Q: The target is YcnE from Acetonema longum: MIVVHAKSKIKPECIEAFLEQAEIVIRATRAEAGCISYQLMADTVSNDSFMFVEEWTDREALDRHFKTPHFAAFGSTVKDMRLDRSVKVFQAEEIKI

The starting nanobody, numbered sequentially along its chain, is: QVQLQESGGGLVQAGGSLRLSCVASGRIHSDIVSVWFRQAPGKERKFVAAISDSETLLAESVKGRFTISRDNAKNTVHLQMNSLKPEDTAVYYCHSVDFSSGRDYWGKGTQVTVSS

Co-folded model of the target and the binder:
């Protein structure tokens, strides 16, 4: 399983527009084969900070996601809304309790 | 080095058609996603259309009027614009993301003006 944490710090005046664009990309991404989960989380302490939390079946599914028109459209649309961005990708195995 | 050049802009009457082209100098890979944007004077840049190997996406405001296509043999992406409206007046930019190299490229833009 592949886990992605994509953090963004958003210009205060752009937050509403960013969230609107995020809803669009989330709906499109959740329809992709190999997308297990895809959601945007807000930092309750830092109101300009958000993280996409993503789960993918394998690396091939994530690579296909990066090549989708909706991913490219989102990235290009929100590029100028960001103050900072970082992305971490993990290969992970769920531990069942 | 990849360079993008847009062409096909100009002045057209409302209801008319234009076909924009974005030609890449250099190799186009199957991993390229191409995007058209437009920017009206004093306005933010807005998404118009995108194309990958297997999928296309159009902005809601242009669905049914615009079509995006790609000719890999000529390293060219086309935006066919039909039923043009004055609201479509903008500079249109081509953007390509090369996923193999992790690089992206922008064109200089082409002006589209739709007269009422």
């Amino acid at each position: 399983m592949i886990v992605v944490h994509a953090k963004s710090k958003i210009k205060p005046e752009c937050i509403e527009a960013f969230l609107e664009q995020a809803e669009i990309v989330i709906r499109a991404t959740r329809a992709e084969a190999g997308c297990i989960s895809y959601q945007l989380m807000a930092d309750t302490v830092s109101n300009d900070s958000f993280m996409f939390v993503e789960e993918w079946t394998d690396r091939e599914a994530l690579d296909r996601h990066f090549k989708t028109p909706h991913f490219a459209a989102f990235g290009s649309t929100v590029k100028d809304m960001r103050l900072d961005r970082s992305v971490k990708v993990f290969q992970a195995e769920e531990i069942k309790i | 080095q990849v360079q993008l050049q847009e062409s096909g802009g100009g002045l057209v009457q409302a209801g008319g058609s234009l076909r924009l082209s974005c030609v890449a100098s250099g190799r186009i890979h199957s991993d390229i996603v191409s995007v058209w944007f437009r920017q009206a004077p004093g306005k933010e840049r807005k998404f118009v259309a995108a194309i990958s190997d297997s999928e296309t996406l159009l902005a809601e405001s242009v669905k049914g009027r615009f079509t995006i296509s790609r000719d890999n043999a000529k390293n060219t992406v086309h935006l066919q614009m039909n039923s043009l409206k004055p609201e479509d007046t903008a500079v249109y930019y081509c953007h390509s993301v090369d996923f193999s190299s992790g690089r992206d490229y922008w064109g200089k833009g082409t002006q589209v003006t739709v007269s009422s």

A: All structures and changes in binding discussed here are computed, not measured.

Q: What does V33R+F99W, in the binder's CDR1 and CDR3, do?

A: It is predicted to impair binding. Both replacements add bulk and arginine adds charge, but neither the starting design nor this mutant docks reliably, so the cause is unclear.

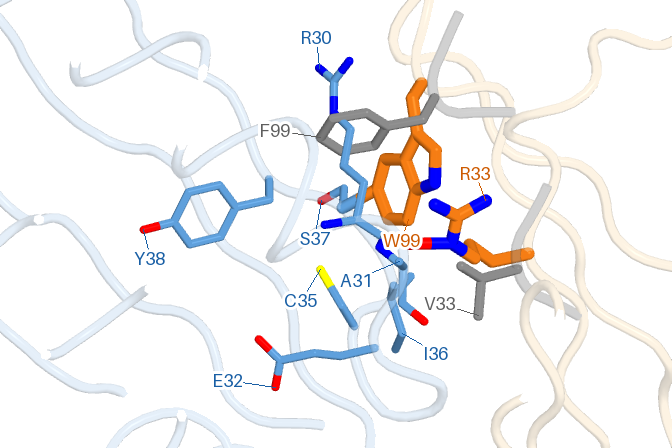
V33R+F99W near target R30, E32 and Y38, with the old binder laid onto the new pose, old side chains gray, new ones orange and target residues blue. Throughout, dashed lines are the polar contacts of just the one model drawn; the text counts only contacts that most of the models share.

Q: And D104N, in CDR3?

A: This is also predicted to impair binding. Asparagine keeps aspartate's size without its negative charge. That charge may matter, though with both placements uncertain, no lost contact can be named.

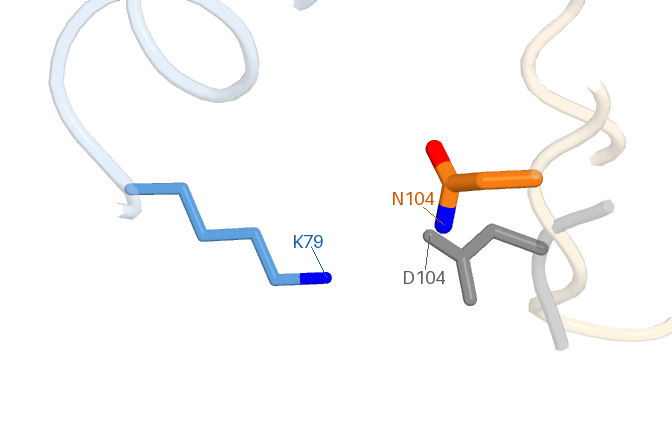
D104N with target K79.

Q: What about A50L+T56Y+L57I, all in CDR2?

A: Predicted binding is impaired. The loop gains larger, more hydrophobic side chains at 50 and 56, but the binder's position stays unresolved and the effects cannot be separated.

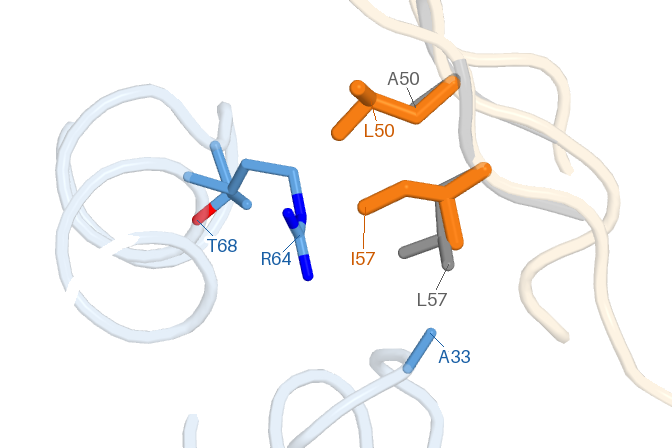
L57I and A50L near target A33, R64 and T68, with the old binder laid onto the new pose.

Q: And L57I by itself?

A: It too is predicted to impair binding. Isoleucine branches closer to the backbone than leucine, so shape may matter here, but there is no trustworthy structure to check. The starting design remains the baseline.

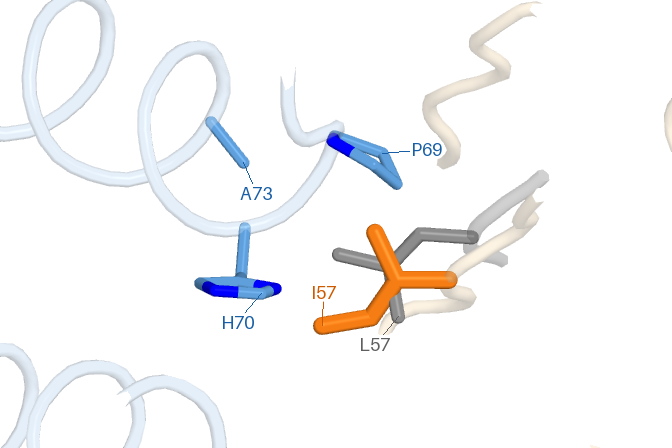
L57I with target P69, H70 and A73.

Q: How does L57F+F99Y fare?

A: The pair is predicted to improve binding and becomes the baseline. The previously unplaced binder now docks convincingly. Its F57 lies against target I24, P69, H70 and A73, a largely nonpolar helical patch suited to a flat ring. Its Y99 rests on target F66 and K67 and hydrogen-bonds to the F66 backbone. Either replacement, or both, could be responsible.

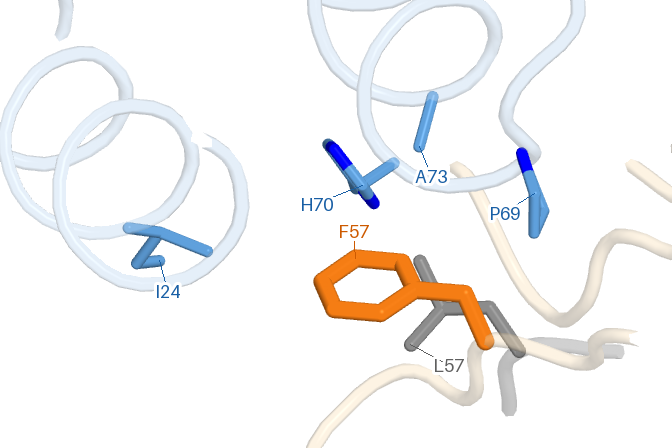
L57F with target I24, P69, H70 and A73.

Q: On that baseline, what does D31E+I51L+Y99R do?

A: It is predicted to impair binding severely, and the docking becomes unreliable. In the baseline, binder D31 in CDR1 forms a salt bridge with target K67, I51 in CDR2 grazes P69, and Y99 meets F66 and K67. Arginine beside that lysine could be repelled, and the longer glutamate could shift the bridge, but neither is tested alone.

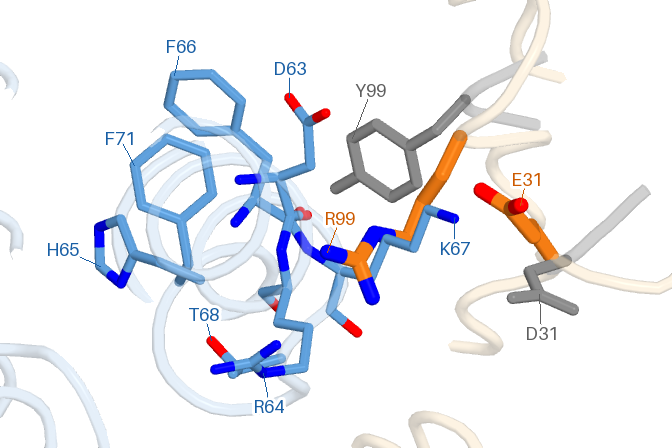
Y99R and D31E near target F66 and K67, with the mutant laid onto the baseline's pose.

Q: What about E55N, in CDR2?

A: Predicted binding is essentially unchanged, and the baseline keeps E55. Both side chains lean on target P69, which suggests this contact needs no negative charge.

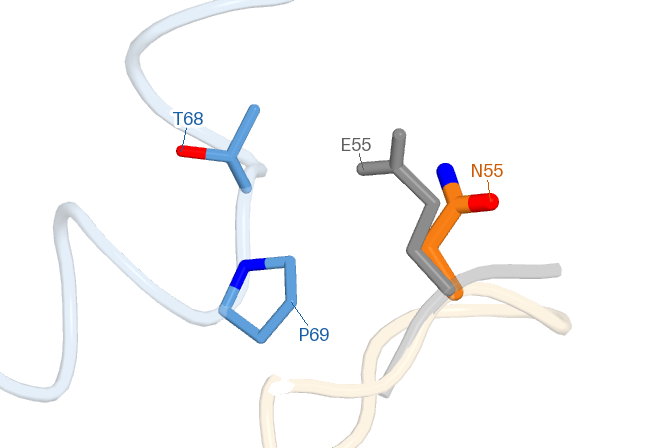
E55N with target T68 and P69.

Q: And S52W+F57W, in the same loop?

A: The prediction is sharply impaired binding, with no dependable placement. Binder S52 only brushes target K67 and P69, while F57 already sits against I24, P69, H70 and A73. Tryptophan may be too large at either site.

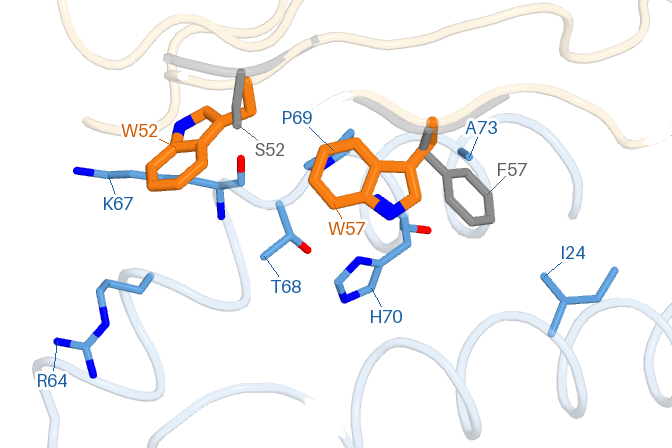
F57W and S52W near target I24, K67, P69 and H70, with the mutant laid onto the baseline's pose.

Q: What happens with A50D+I51R?

A: Binding is predicted to be greatly impaired, and the binder's position is again uncertain. Its A50 contacts target P69, and I51 lies at that proline's edge. Proline offers no partner for a charge, so burying one there is plausibly costly.

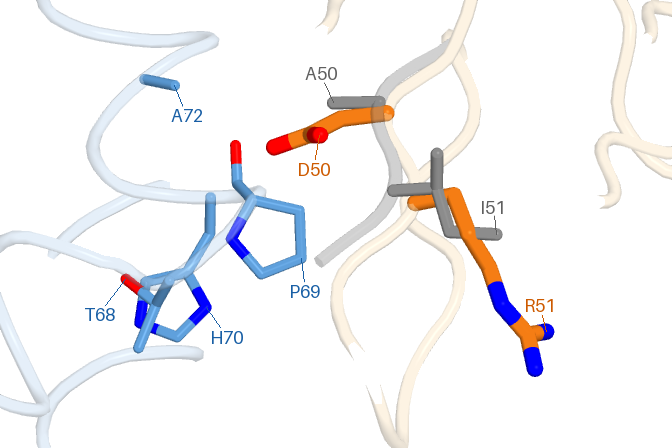
A50D+I51R near target P69, H70 and A72, with the mutant laid onto the baseline's pose.

Q: How about V35K, in CDR1, together with F57Y?

A: V35K+F57Y is predicted to impair binding heavily, leaving no credible docking. Binder V35 just reaches target A72, and F57 covers the patch around I24 and P69. A lysine's charge or a tyrosine's hydroxyl could be hard to bury against these mostly nonpolar surfaces.

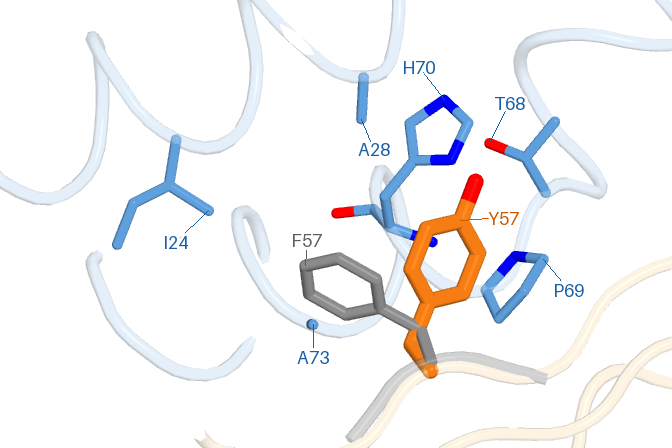
F57Y near target I24, A28, P69 and H70, with the mutant laid onto the baseline's pose.

Q: What does S52L do alone?

A: It is predicted to impair binding greatly, and the docking is no longer dependable. The binder's serine skims target K67 and P69, apparently with too little room for leucine. Crowding here would also fit the mutant carrying S52W.

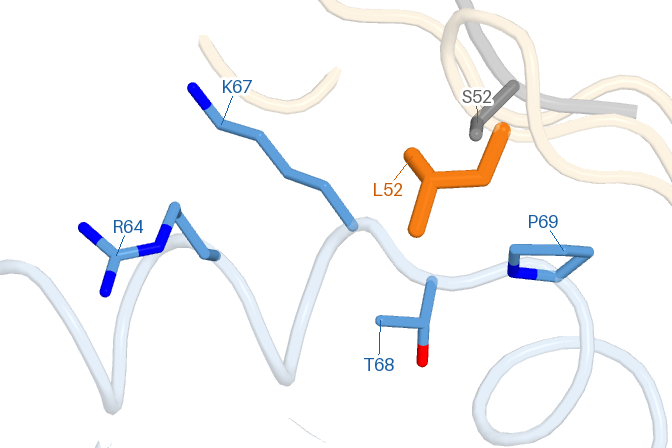
S52L near target K67, T68 and P69, with the mutant laid onto the baseline's pose.

Q: And V35I?

A: It is predicted to improve binding greatly and joins the baseline. Valine's glancing contact with target A72 becomes firm packing, probably because isoleucine's extra carbon fills a gap. Binder S52 also settles against P69. Meanwhile F57 loses target A73 and Y99 loses its hydrogen bond to F66, so neither contact seems essential.

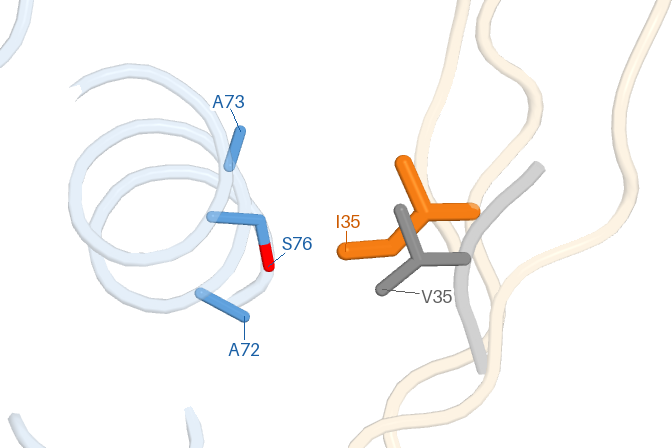
V35I with target A72, A73 and S76.

Q: From there, what about I35V+Y99E?

A: A large impairment of binding is predicted. Binder residue 35 retreats from target A72, and S52 loses its packing with P69. Where tyrosine lay on target F66 and K67, glutamate only grazes F66 and F71, forming no salt bridge with the lysine. Undoing V35I could explain much of the loss, so glutamate's share is unclear.

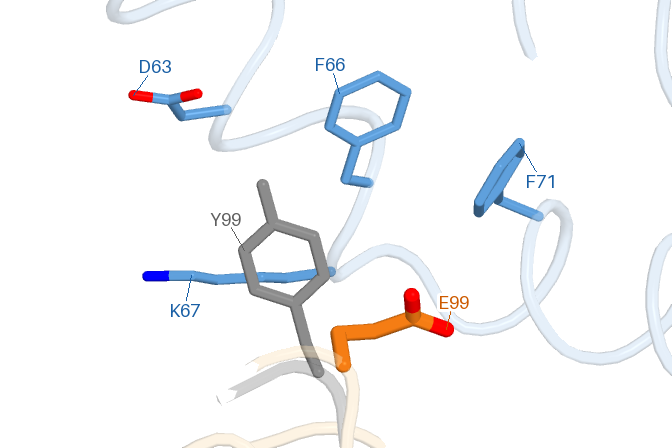
Y99E with target D63, F66, K67 and F71.

Q: And S52A+Y99W?

A: This mutant is predicted to impair binding. Alanine keeps serine's contact with target P69, while tryptophan retains K67 but not F66. Binder F37, in the framework, also parts from target T77. The larger ring may tilt the binder, though serine's missing hydroxyl could matter too.

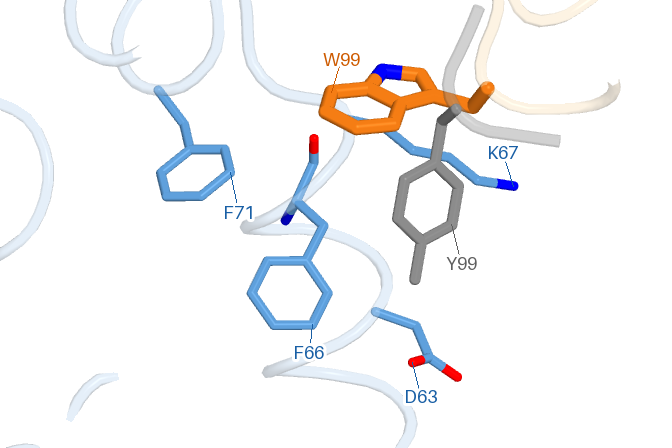
Y99W with target D63, F66, K67 and F71.

Q: What does S30D+I35V+S100L do?

A: Predicted binding is strongly impaired. Binder positions 30 in CDR1 and 100 in CDR3 have no lasting contact with the target before or after. Valine again only skims target A72, and binder S52 trades packing on P69 for a hydrogen bond to the K67 backbone. I35V is the likeliest cause, since the opposite replacement alone gives a large predicted gain.

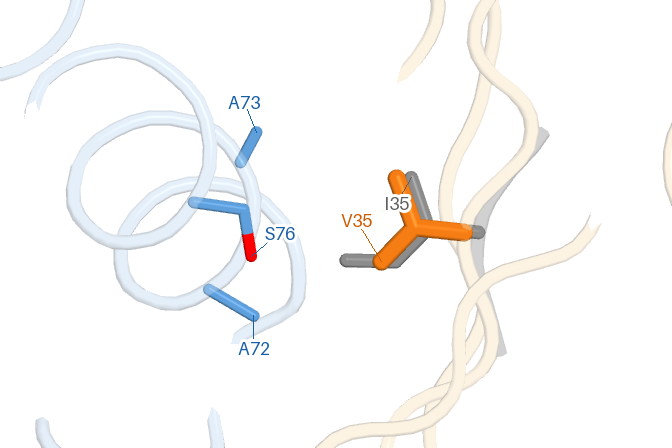
I35V with target A72, A73 and S76.

Q: How about L58Y+D98N+Y99H?

A: It is predicted to improve binding and becomes the baseline. Binder positions 58 in CDR2 and 98 in CDR3 make no sustained target contact in either form. The smaller H99 keeps target K67 but gives up F66, and binder D31 loses its salt bridge with K67. These contacts do not explain the gain, and no single replacement can be credited.

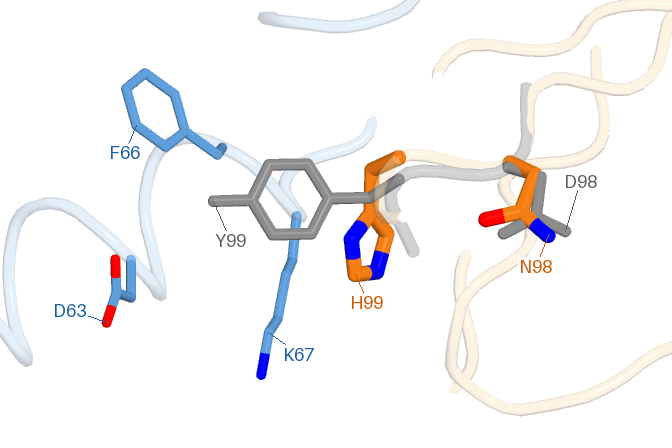
Y99H and D98N with target D63, F66 and K67.

Q: Which design is best overall?

A: That last mutant, which carries V35I+L57F+L58Y+D98N+F99H relative to the start. It is predicted to bind far better than the starting design, with a confidently modelled interface.

Its sequence is: QVQLQESGGGLVQAGGSLRLSCVASGRIHSDIVSIWFRQAPGKERKFVAAISDSETFYAESVKGRFTISRDNAKNTVHLQMNSLKPEDTAVYYCHSVNHSSGRDYWGKGTQVTVSS

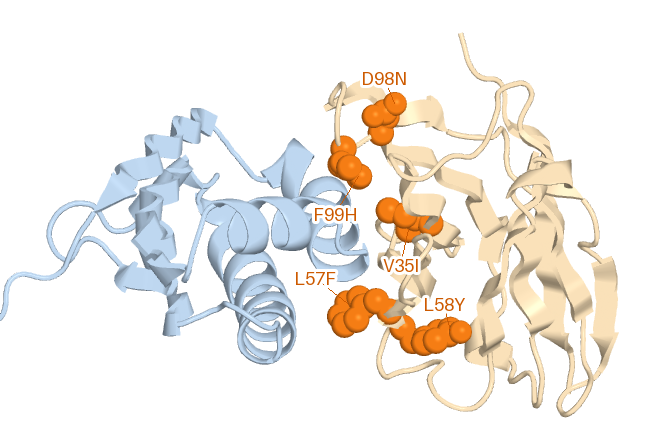
The final complex, with the target pale blue, the binder pale orange and side chains that differ from the start as orange spheres.

Q: What does this target want from a binder?

A: The predictions favor a snug, mostly nonpolar fit around target P69, A72 and A73. Binder V33, A50, S52, E55 and F57 surround P69, with F57 also reaching target I24, A28 and H70. Binder V33 and I35 cover A72, and the framework's F47 and F37 meet A73, S76 and T77. In CDR3, H95 hydrogen-bonds to target S76, H99 rests on K67, and D104 forms a salt bridge with K79, which may explain why D104N fares poorly.

The clearest predicted preferences, from single replacements, are isoleucine over valine at binder position 35 and small serine over leucine at 52. An acid at 104 is tentatively favored, while 55 accepts a neutral amide. Evidence from combined replacements points to phenylalanine at 57 and a moderately sized ring, histidine or tyrosine, at 99.

The predictions discourage bulk at 52 and isoleucine at 57. Less certainly, because they appear only in combinations, they also discourage charges at 33, 35, 50, 51 and 99, tryptophan at 57 or 99, and tyrosine at 57.